# A minibinder for a RagB/SusD family protein

The target is a RagB/SusD family nutrient uptake outer membrane protein from Gammaproteobacteria.

Target sequence: HLHTWGPDHNQLRDTWNQLNGALFQTTLLAESTTASAQAQAEGKFLRSYYRYLVCDLYGQVQSRPATAAAASIPSVLSRSAAIDTIIAELEGAVANLPSFTRTNRTGATKEAAWFLLAKCYLNKAV

Starting binder: FTRREFRRIKRAIKLILNGIIRFGDREIARMARDLLRAIDNFDDDDGDEVSDAEVERLFQWWFQLRRLWRIFIREF

Co-folded model of the target and the binder:
Amino acid sequence: HLHTWGPDHNQLRDTWNQLNGALFQTTLLAESTTASAQAQAEGKFLRSYYRYLVCDLYGQVQSRPATAAAASIPSVLSRSAAIDTIIAELEGAVANLPSFTRTNRTGATKEAAWFLLAKCYLNKAV
Amino acid sequence: FTRREFRRIKRAIKLILNGIIRFGDREIARMARDLLRAIDNFDDDDGDEVSDAEVERLFQWWFQLRRLWRIFIREF
């Protein structure tokens, strides 16, 4: 059984920081000018996945381009803006994602992107 | 719910189901085919507004898909 409110506050902060760190790493891939089109699309999928998780858990999402200075203050996306951003990015990336295979069921596949898109479409419609 | 929103969600569900059908093990692929068939047999209304019955059906399809998806990816 989980702890009371005090430890949960620290766990939420640590999870927030870990997810935003993951967002930065996936942004580096998604915005890379030297990565293949497929690798860029995989980065965009992973970035969208983490944006969805942060949005779902915390109600807002930080956004910073890969080229921004490390000390820059990231902008904040509302839940609605985050969902719209995820939809636009996934719709643009899906064509370059690999199709599911029996050996790659959990990767950044077209089918995983459509699943995340369906979640986003439902979230936006209600 | 708009008709456009309903149709794009339905399309996404069907695309995912087609992936499960093509690449899943026999049992999960059969379940996905059954769901796809149920979706294809449902007659969509042509009206601009989506009925409550259509929305309820869409959520039923979505919840069934979520269950199949979890089974499908857990085979690792």
């Amino acid at each position: 059984h989980l702890h009371t409110w005090g430890p949960d506050h620290n766990q939420l902060r640590d999870t927030w920081n870990q997810l935003n760190g993951a967002l930065f790493q996936t942004t580096l891939l998604a915005e890379s000018t030297t990565a293949s089109a497929q690798a860029q699309a995989e980065g965009k999928f992973l970035r969208s996945y983490y944006r969805y998780l942060v949005c779902d858990l915390y109600g807002q999402v930080q956004s910073r381009p890969a080229t921004a200075a490390a000390a820059s203050i990231p902008s904040v996306l509302s839940r609605s803006a985050a969902i719209d951003t995820i939809i636009a990015e996934l719709e643009g990336a899906v064509a370059n994602l690999p199709s599911f295979t029996r050996t790659n069921r959990t990767g950044a596949t077209k089918e995983a992107a459509w699943f995340l898109l369906a979640k986003c479409y439902l979230n936006k419609a209600v | 719910f708009t008709r456009r929103e309903f149709r794009r969600i339905k399309r996404a569900i069907k695309l995912i189901l087609n992936g499960i059908i093509r690449f899943g093990d026999r049992e999960i692929a059969r379940m996905a085919r059954d769901l796809l068939r149920a979706i294809d047999n449902f007659d969509d209304d042509d009206g601009d507004e989506v009925s409550d019955a259509e929305v309820e059906r869409l959520f039923q399809w979505w919840f069934q898909l979520r269950r199949l998806w979890r089974i499908f990816i857990r085979e690792f």

All structures and binding outcomes here are computer predictions, not measurements.

## The third helix and the tail

Trial 1, F59Q + F76L, ranks lower than the starting design, which remains the incumbent. Binder Phe59, in the third helix, lies against target Leu122 and Val126, whereas polar glutamine makes no lasting contact. At the binder's tail, leucine only grazes the target's Arg105, on which Phe76 rested. Either loss could matter.

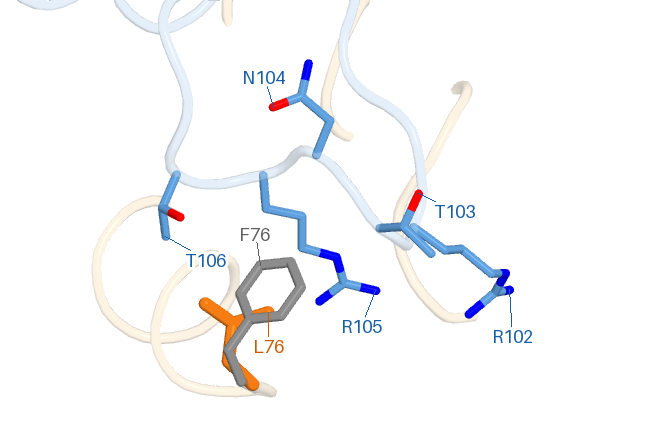
F76L beside target Arg102 to Thr106, with the old side chain gray, the new one orange and target residues blue. Dashes in these pictures mark polar contacts in a single prediction; only those that persist from model to model count as bonds in the text.

In trial 2, W62Y + F76L ranks far lower. Like tryptophan, binder Tyr62 meets target Phe115, Ala118, Lys119 and Leu122, and Leu76 keeps Arg105. Small shifts occur elsewhere, but the contacts do not explain so large a drop.

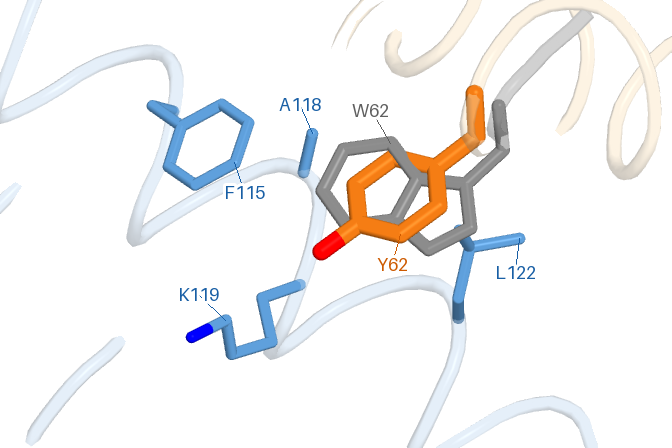
W62Y with target Phe115, Ala118, Lys119 and Leu122.

Trial 3, A12L + W62Y, ranks about level and is not kept. In the binder's first helix, Leu12 retains alanine's contacts with target Trp114, Ala118 and Tyr121 and adds Leu117, while Tyr62 loses Ala118. A gain may be offsetting a loss.

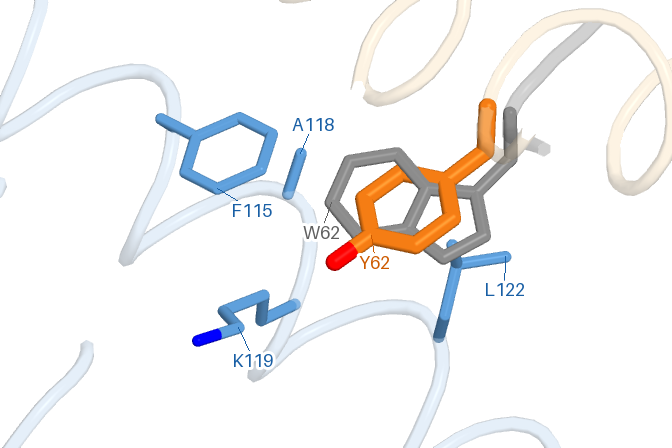
W62Y among target Phe115, Ala118, Lys119 and Leu122.

## The edges of the interface

E5L + R66F, trial 4, ranks lower. Binder Leu5 extends glutamate's contact with target Ala125 to Tyr121 and Lys124, and Phe66 replaces arginine against target Phe115. Binder Phe59, however, loses target Val126. Extra hydrophobic surface does not pay off here.

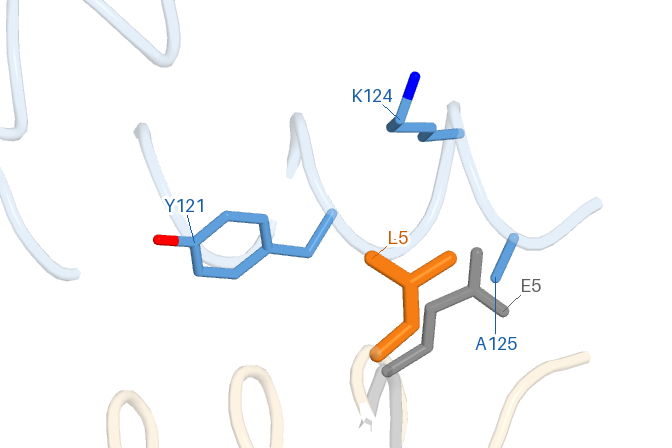
E5L near target Tyr121, Lys124 and Ala125.

Trial 5 combines E5R + F23Y and also ranks lower. Binder Arg5 hydrogen-bonds to the backbone of target Lys124, and Tyr23 adds target Thr101 to phenylalanine's contact with Phe100. Phe59 again loses target Val126, a possible cost shared by both replacements of Glu5.

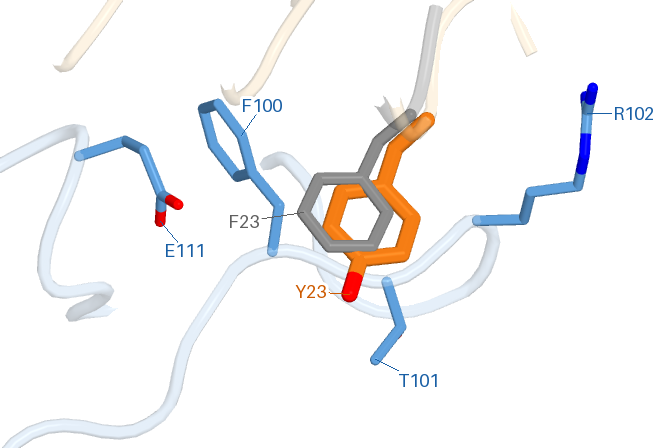
F23Y with target Phe100, Thr101, Arg102 and Glu111.

With I71L + F72Y, trial 6 ranks about the same, and the incumbent stays. Binder position 71 has no stable target contact either way. Tyr72 keeps the ring against target Phe100 and adds packing and a backbone hydrogen bond with Arg105, without evident benefit.

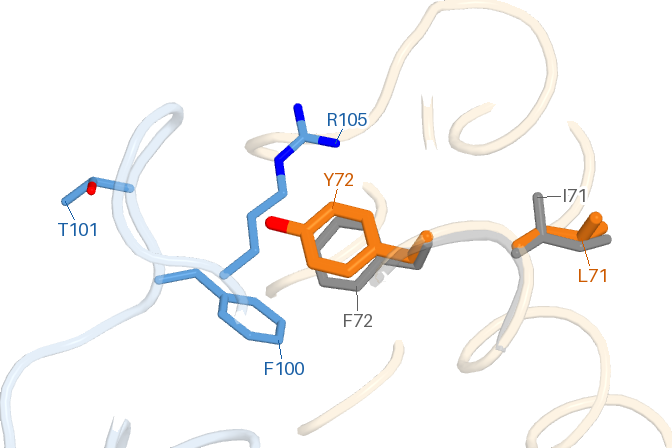
F72Y + I71L near target Phe100, Thr101 and Arg105.

## Around the target's aromatic side chains

Trial 7, R11N + L58Q, ranks lower. The long side chain of binder Arg11 lies on target Trp114, and asparagine appears too short to do so. Gln58 also gives up leucine's faint contact with target Leu122.

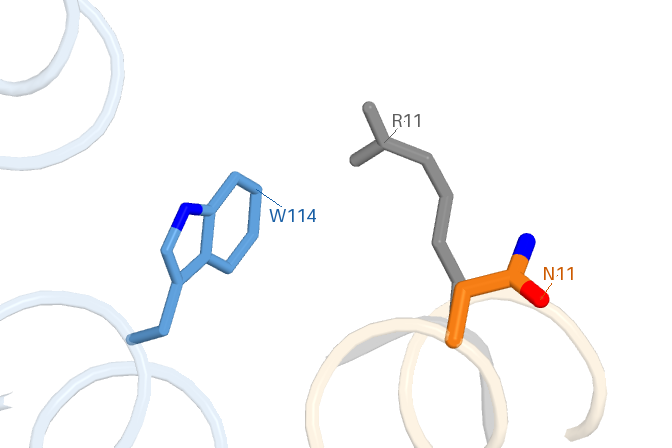
R11N beside target Trp114.

D25N + W69N ranks far lower in trial 8, with no reliable bound structure predicted. Binder Asp25 only brushes target Arg102, whereas Trp69 covers Glu111, Ala112 and Phe115. Losing that broad ring is the likelier cause, though it is not tested alone.

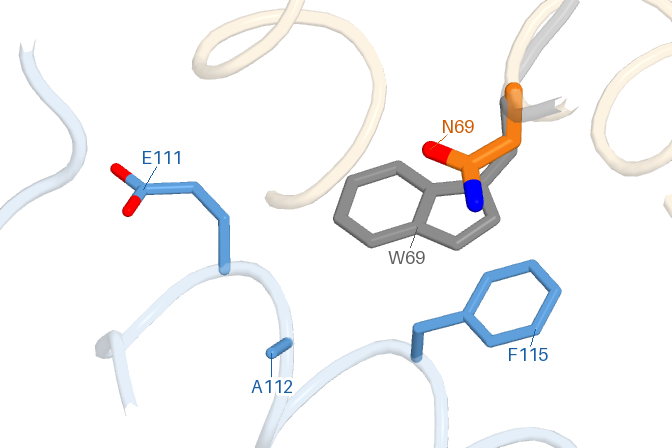
W69N, laid onto the earlier design's pose, with target Glu111, Ala112 and Phe115.

Trial 9, R8I + L15E + G19Y + F59Y, ranks far lower, and its placement is uncertain. In the incumbent, Arg8 rests on target Tyr121, Leu15 on Trp114, and Phe59 on Leu122 and Val126, while Gly19 skims Glu111. A charge against Trp114 could be costly, but the mutations cannot be separated.

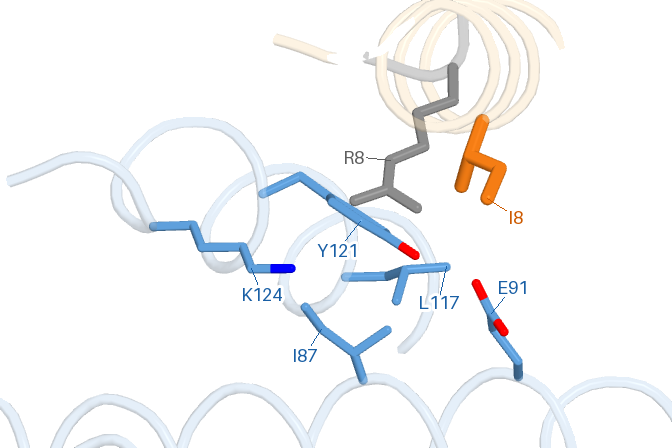
R8I with target Ile87, Glu91, Leu117, Tyr121 and Lys124.

Trial 10 brings R11Y + A12G + G24L + F76L and ranks lower. Binder Tyr11 and Leu76 preserve contacts with target Trp114 and Arg105, respectively, while Leu24 loses glycine's slight touch on Arg102. Gly12 surrenders target Ala118 and Tyr121 and scarcely reaches Trp114. Glycine may both leave a gap and loosen the helix.

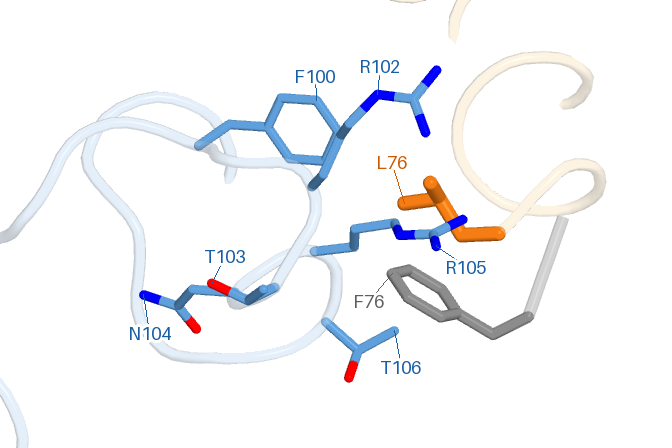
F76L beside target Phe100 and Arg102 to Thr106.

## The target's loop and adjoining helix

I9Y + F23R + I73Y + F76E, trial 11, ranks far lower and yields no trustworthy complex. Charges replace binder Phe23 and Phe76, which lay on target Phe100 and Arg105. Tyrosine may also crowd Ile9's place against target Tyr121 and Leu122, while Ile73 had only marginal contact with the loop.

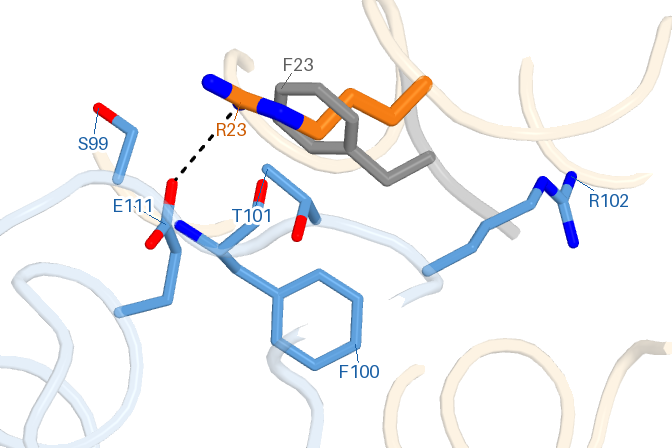
R23 in the F23R mutation, with target Ser99 to Arg102 and Glu111.

Trial 12, F23H + D45S + W62Y + F72Y, ranks roughly even and is set aside. Binder His23 hydrogen-bonds to the backbone of target Phe100, Tyr72 moves from Phe100 to Arg105, and position 45 stays off the interface. Tyr62 loses target Phe115 and Ala118, but binder Leu65 now meets Phe115, perhaps compensating.

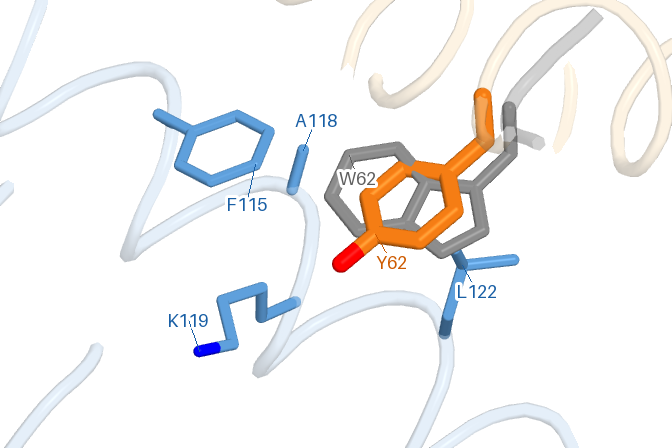
W62Y against target Phe115, Ala118, Lys119 and Leu122.

In trial 13, I9M + R11F + G24Q + E75Q ranks far lower, with no dependable pose. The mutations alter the binder's packing on target Tyr121 and Leu122 (Ile9) and Trp114 (Arg11), change a loop glycine near Arg102, and remove Glu75's charge pairing with Arg105. No single cause can be assigned.

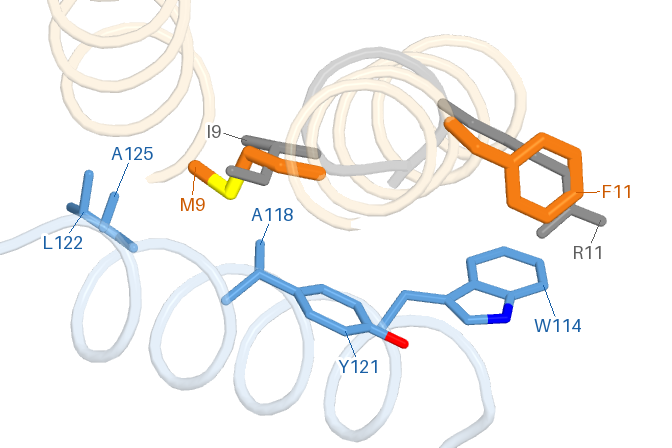
I9M + R11F with target Trp114, Ala118, Tyr121, Leu122 and Ala125.

Trial 14, F1I + A12L + N18G + F72Y, ranks higher and becomes the incumbent. Binder Ile1 keeps the contact with target Ala125, and position 18 remains off the interface. Leu12 again reaches target Leu117 alongside Trp114, Ala118 and Tyr121, while Tyr72 packs and hydrogen-bonds with Arg105. Binder Arg8 forms a salt bridge with target Glu91, as it also does in some lower-ranking variants. Fuller packing plausibly helps, but A12L and F72Y have each appeared in level trials, so the credit belongs to the combination.

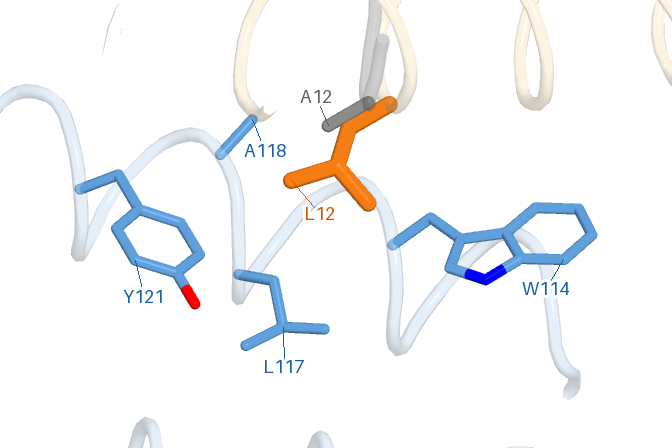
A12L among target Trp114, Leu117, Ala118 and Tyr121.

G19H + F76M ranks higher in trial 15, and both mutations are carried forward. Binder His19 lies against target Phe100 and Glu111, which glycine hardly reached, and hydrogen-bonds to Glu111. A ring with a polar nitrogen suits this mix of aromatic and acidic neighbors. Flexible Met76 trades phenylalanine's contacts with target Thr103 and Arg105 for Phe100 and Arg102. Binder Phe23 leaves that loop, and Glu5 gains a salt bridge with target Lys124.

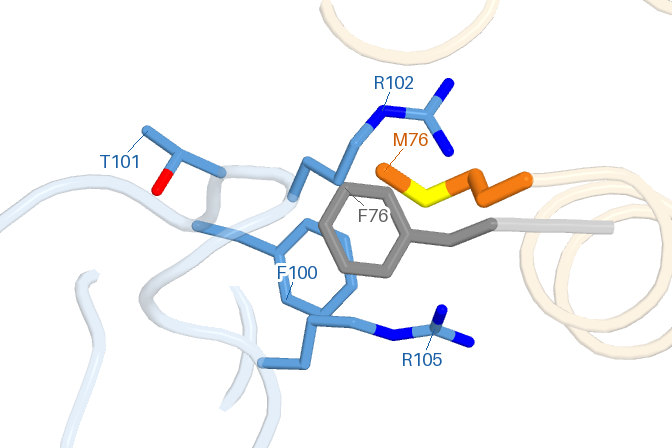
F76M, with the old binder laid onto the new pose, near target Phe100, Thr101, Arg102 and Arg105.

## The binder's two contact helices

Trial 16, R8Q + I9E, ranks far lower than this incumbent, and no convincing complex emerges. Glutamine lacks the charge that pairs binder Arg8 with target Glu91, while glutamate puts a charge where Ile9 meets target Tyr121 and Leu122. Both changes look unfavorable.

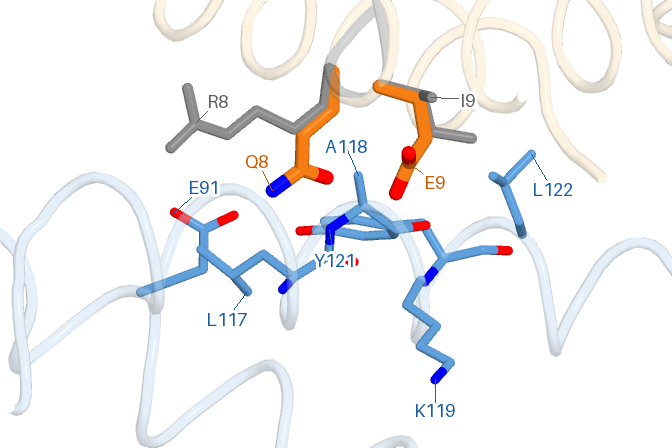
R8Q + I9E, laid onto the earlier design's pose, with target Glu91, Leu117, Ala118, Lys119, Tyr121 and Leu122.

R8Q + L12Q + L15I + W69F likewise ranks far lower in trial 17, its pose unresolved. Besides losing Arg8's charge, the binder turns polar at position 12 and changes shape against target Trp114 at 15. It also shrinks the ring at 69, which covered target Phe100, Glu111 and Phe115. The damage may be cumulative.

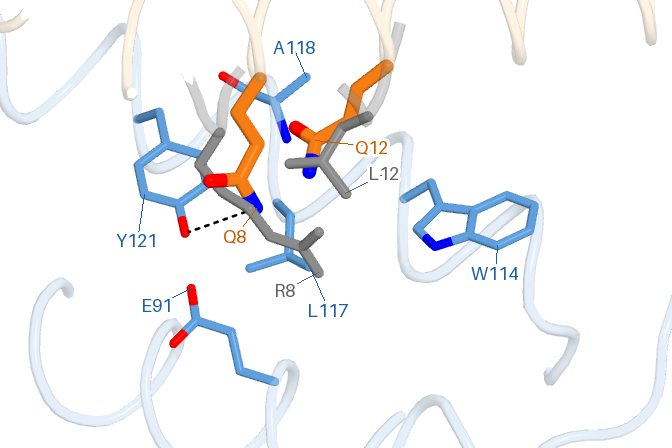
L12Q + R8Q with target Glu91, Trp114, Leu117, Ala118 and Tyr121.

Trial 18, I1M + L58A + I73L + M76L, ranks on a par with the incumbent, which stands. Binder Met1 swaps target Lys124 for Leu122, from which Ala58 largely withdraws. Leu73 preserves the contact with target Phe100 and the backbone hydrogen bond to Arg105, and Leu76 keeps Phe100 while exchanging Arg102 for Arg105. These positions seem to tolerate nonpolar alternatives.

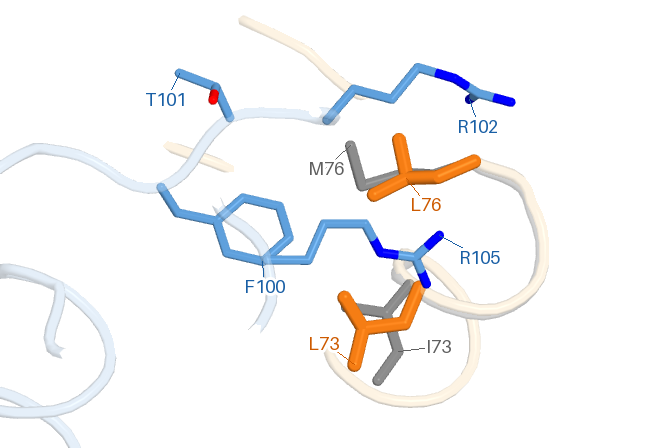
M76L + I73L near target Phe100, Thr101, Arg102 and Arg105.

For L58R + W62D + W69I + Y72W, trial 19 ranks far lower, without a credible pose. Charges replace binder Leu58 and Trp62 beside target Leu122, both tryptophans covering target Phe115 disappear, and a larger ring replaces Tyr72 at Phe100. Stripping so much hydrophobic cover probably undoes the interface.

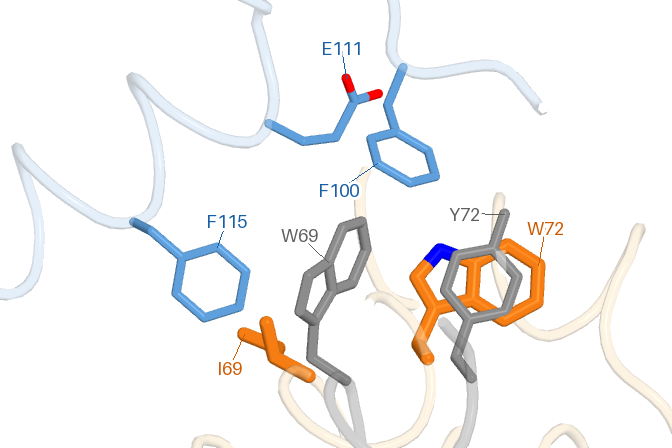
W69I + Y72W, laid onto the earlier design's pose, with target Phe100, Glu111 and Phe115.

## What the target wants

The best design is that of trial 15, carrying F1I + A12L + N18G + G19H + F72Y + F76M. It ranks far higher than the start, with a confidently predicted interface.

Final binder: ITRREFRRIKRLIKLILGHIIRFGDREIARMARDLLRAIDNFDDDDGDEVSDAEVERLFQWWFQLRRLWRIYIREM

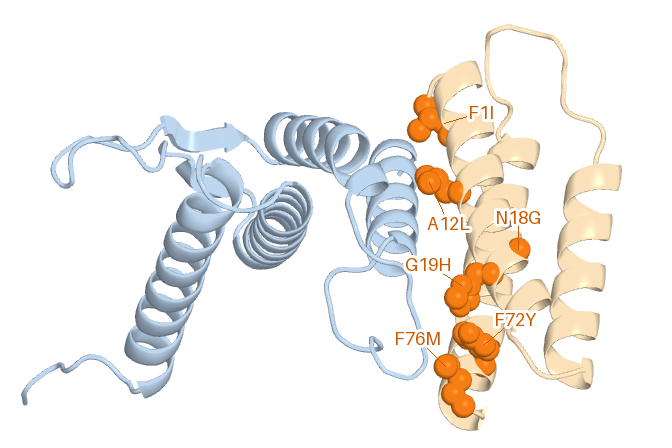
The final complex, with the target pale blue, the binder pale orange and side chains that differ from the start as orange spheres.

The predictions favor hydrophobic cover along the target helix from Trp114 to Ala125. Binder Ile9, Leu12, Leu15 and Ile16 supply aliphatic side chains, while Phe59, Trp62 and Trp69 supply broad rings, notably over target Phe115 and Leu122. Tyrosine at 62 is tolerated only in some combinations.

At the target's loop, the favored design surrounds Phe100 with binder His19, Trp69, Tyr72, Ile73 and Met76, and leucine also serves at 73 and 76 in that setting. Its polar contacts pair binder Arg8 with target Glu91, Glu5 with Lys124, and His19 with Glu111.

No mutation was tried alone, so these preferences are inferences. The predictions argue against charged or small polar residues at the hydrophobic positions, glycine at 12, and replacing Arg8 or Trp69. They also give no reason to add contacts for their own sake, since several variants gain contacts and still rank lower.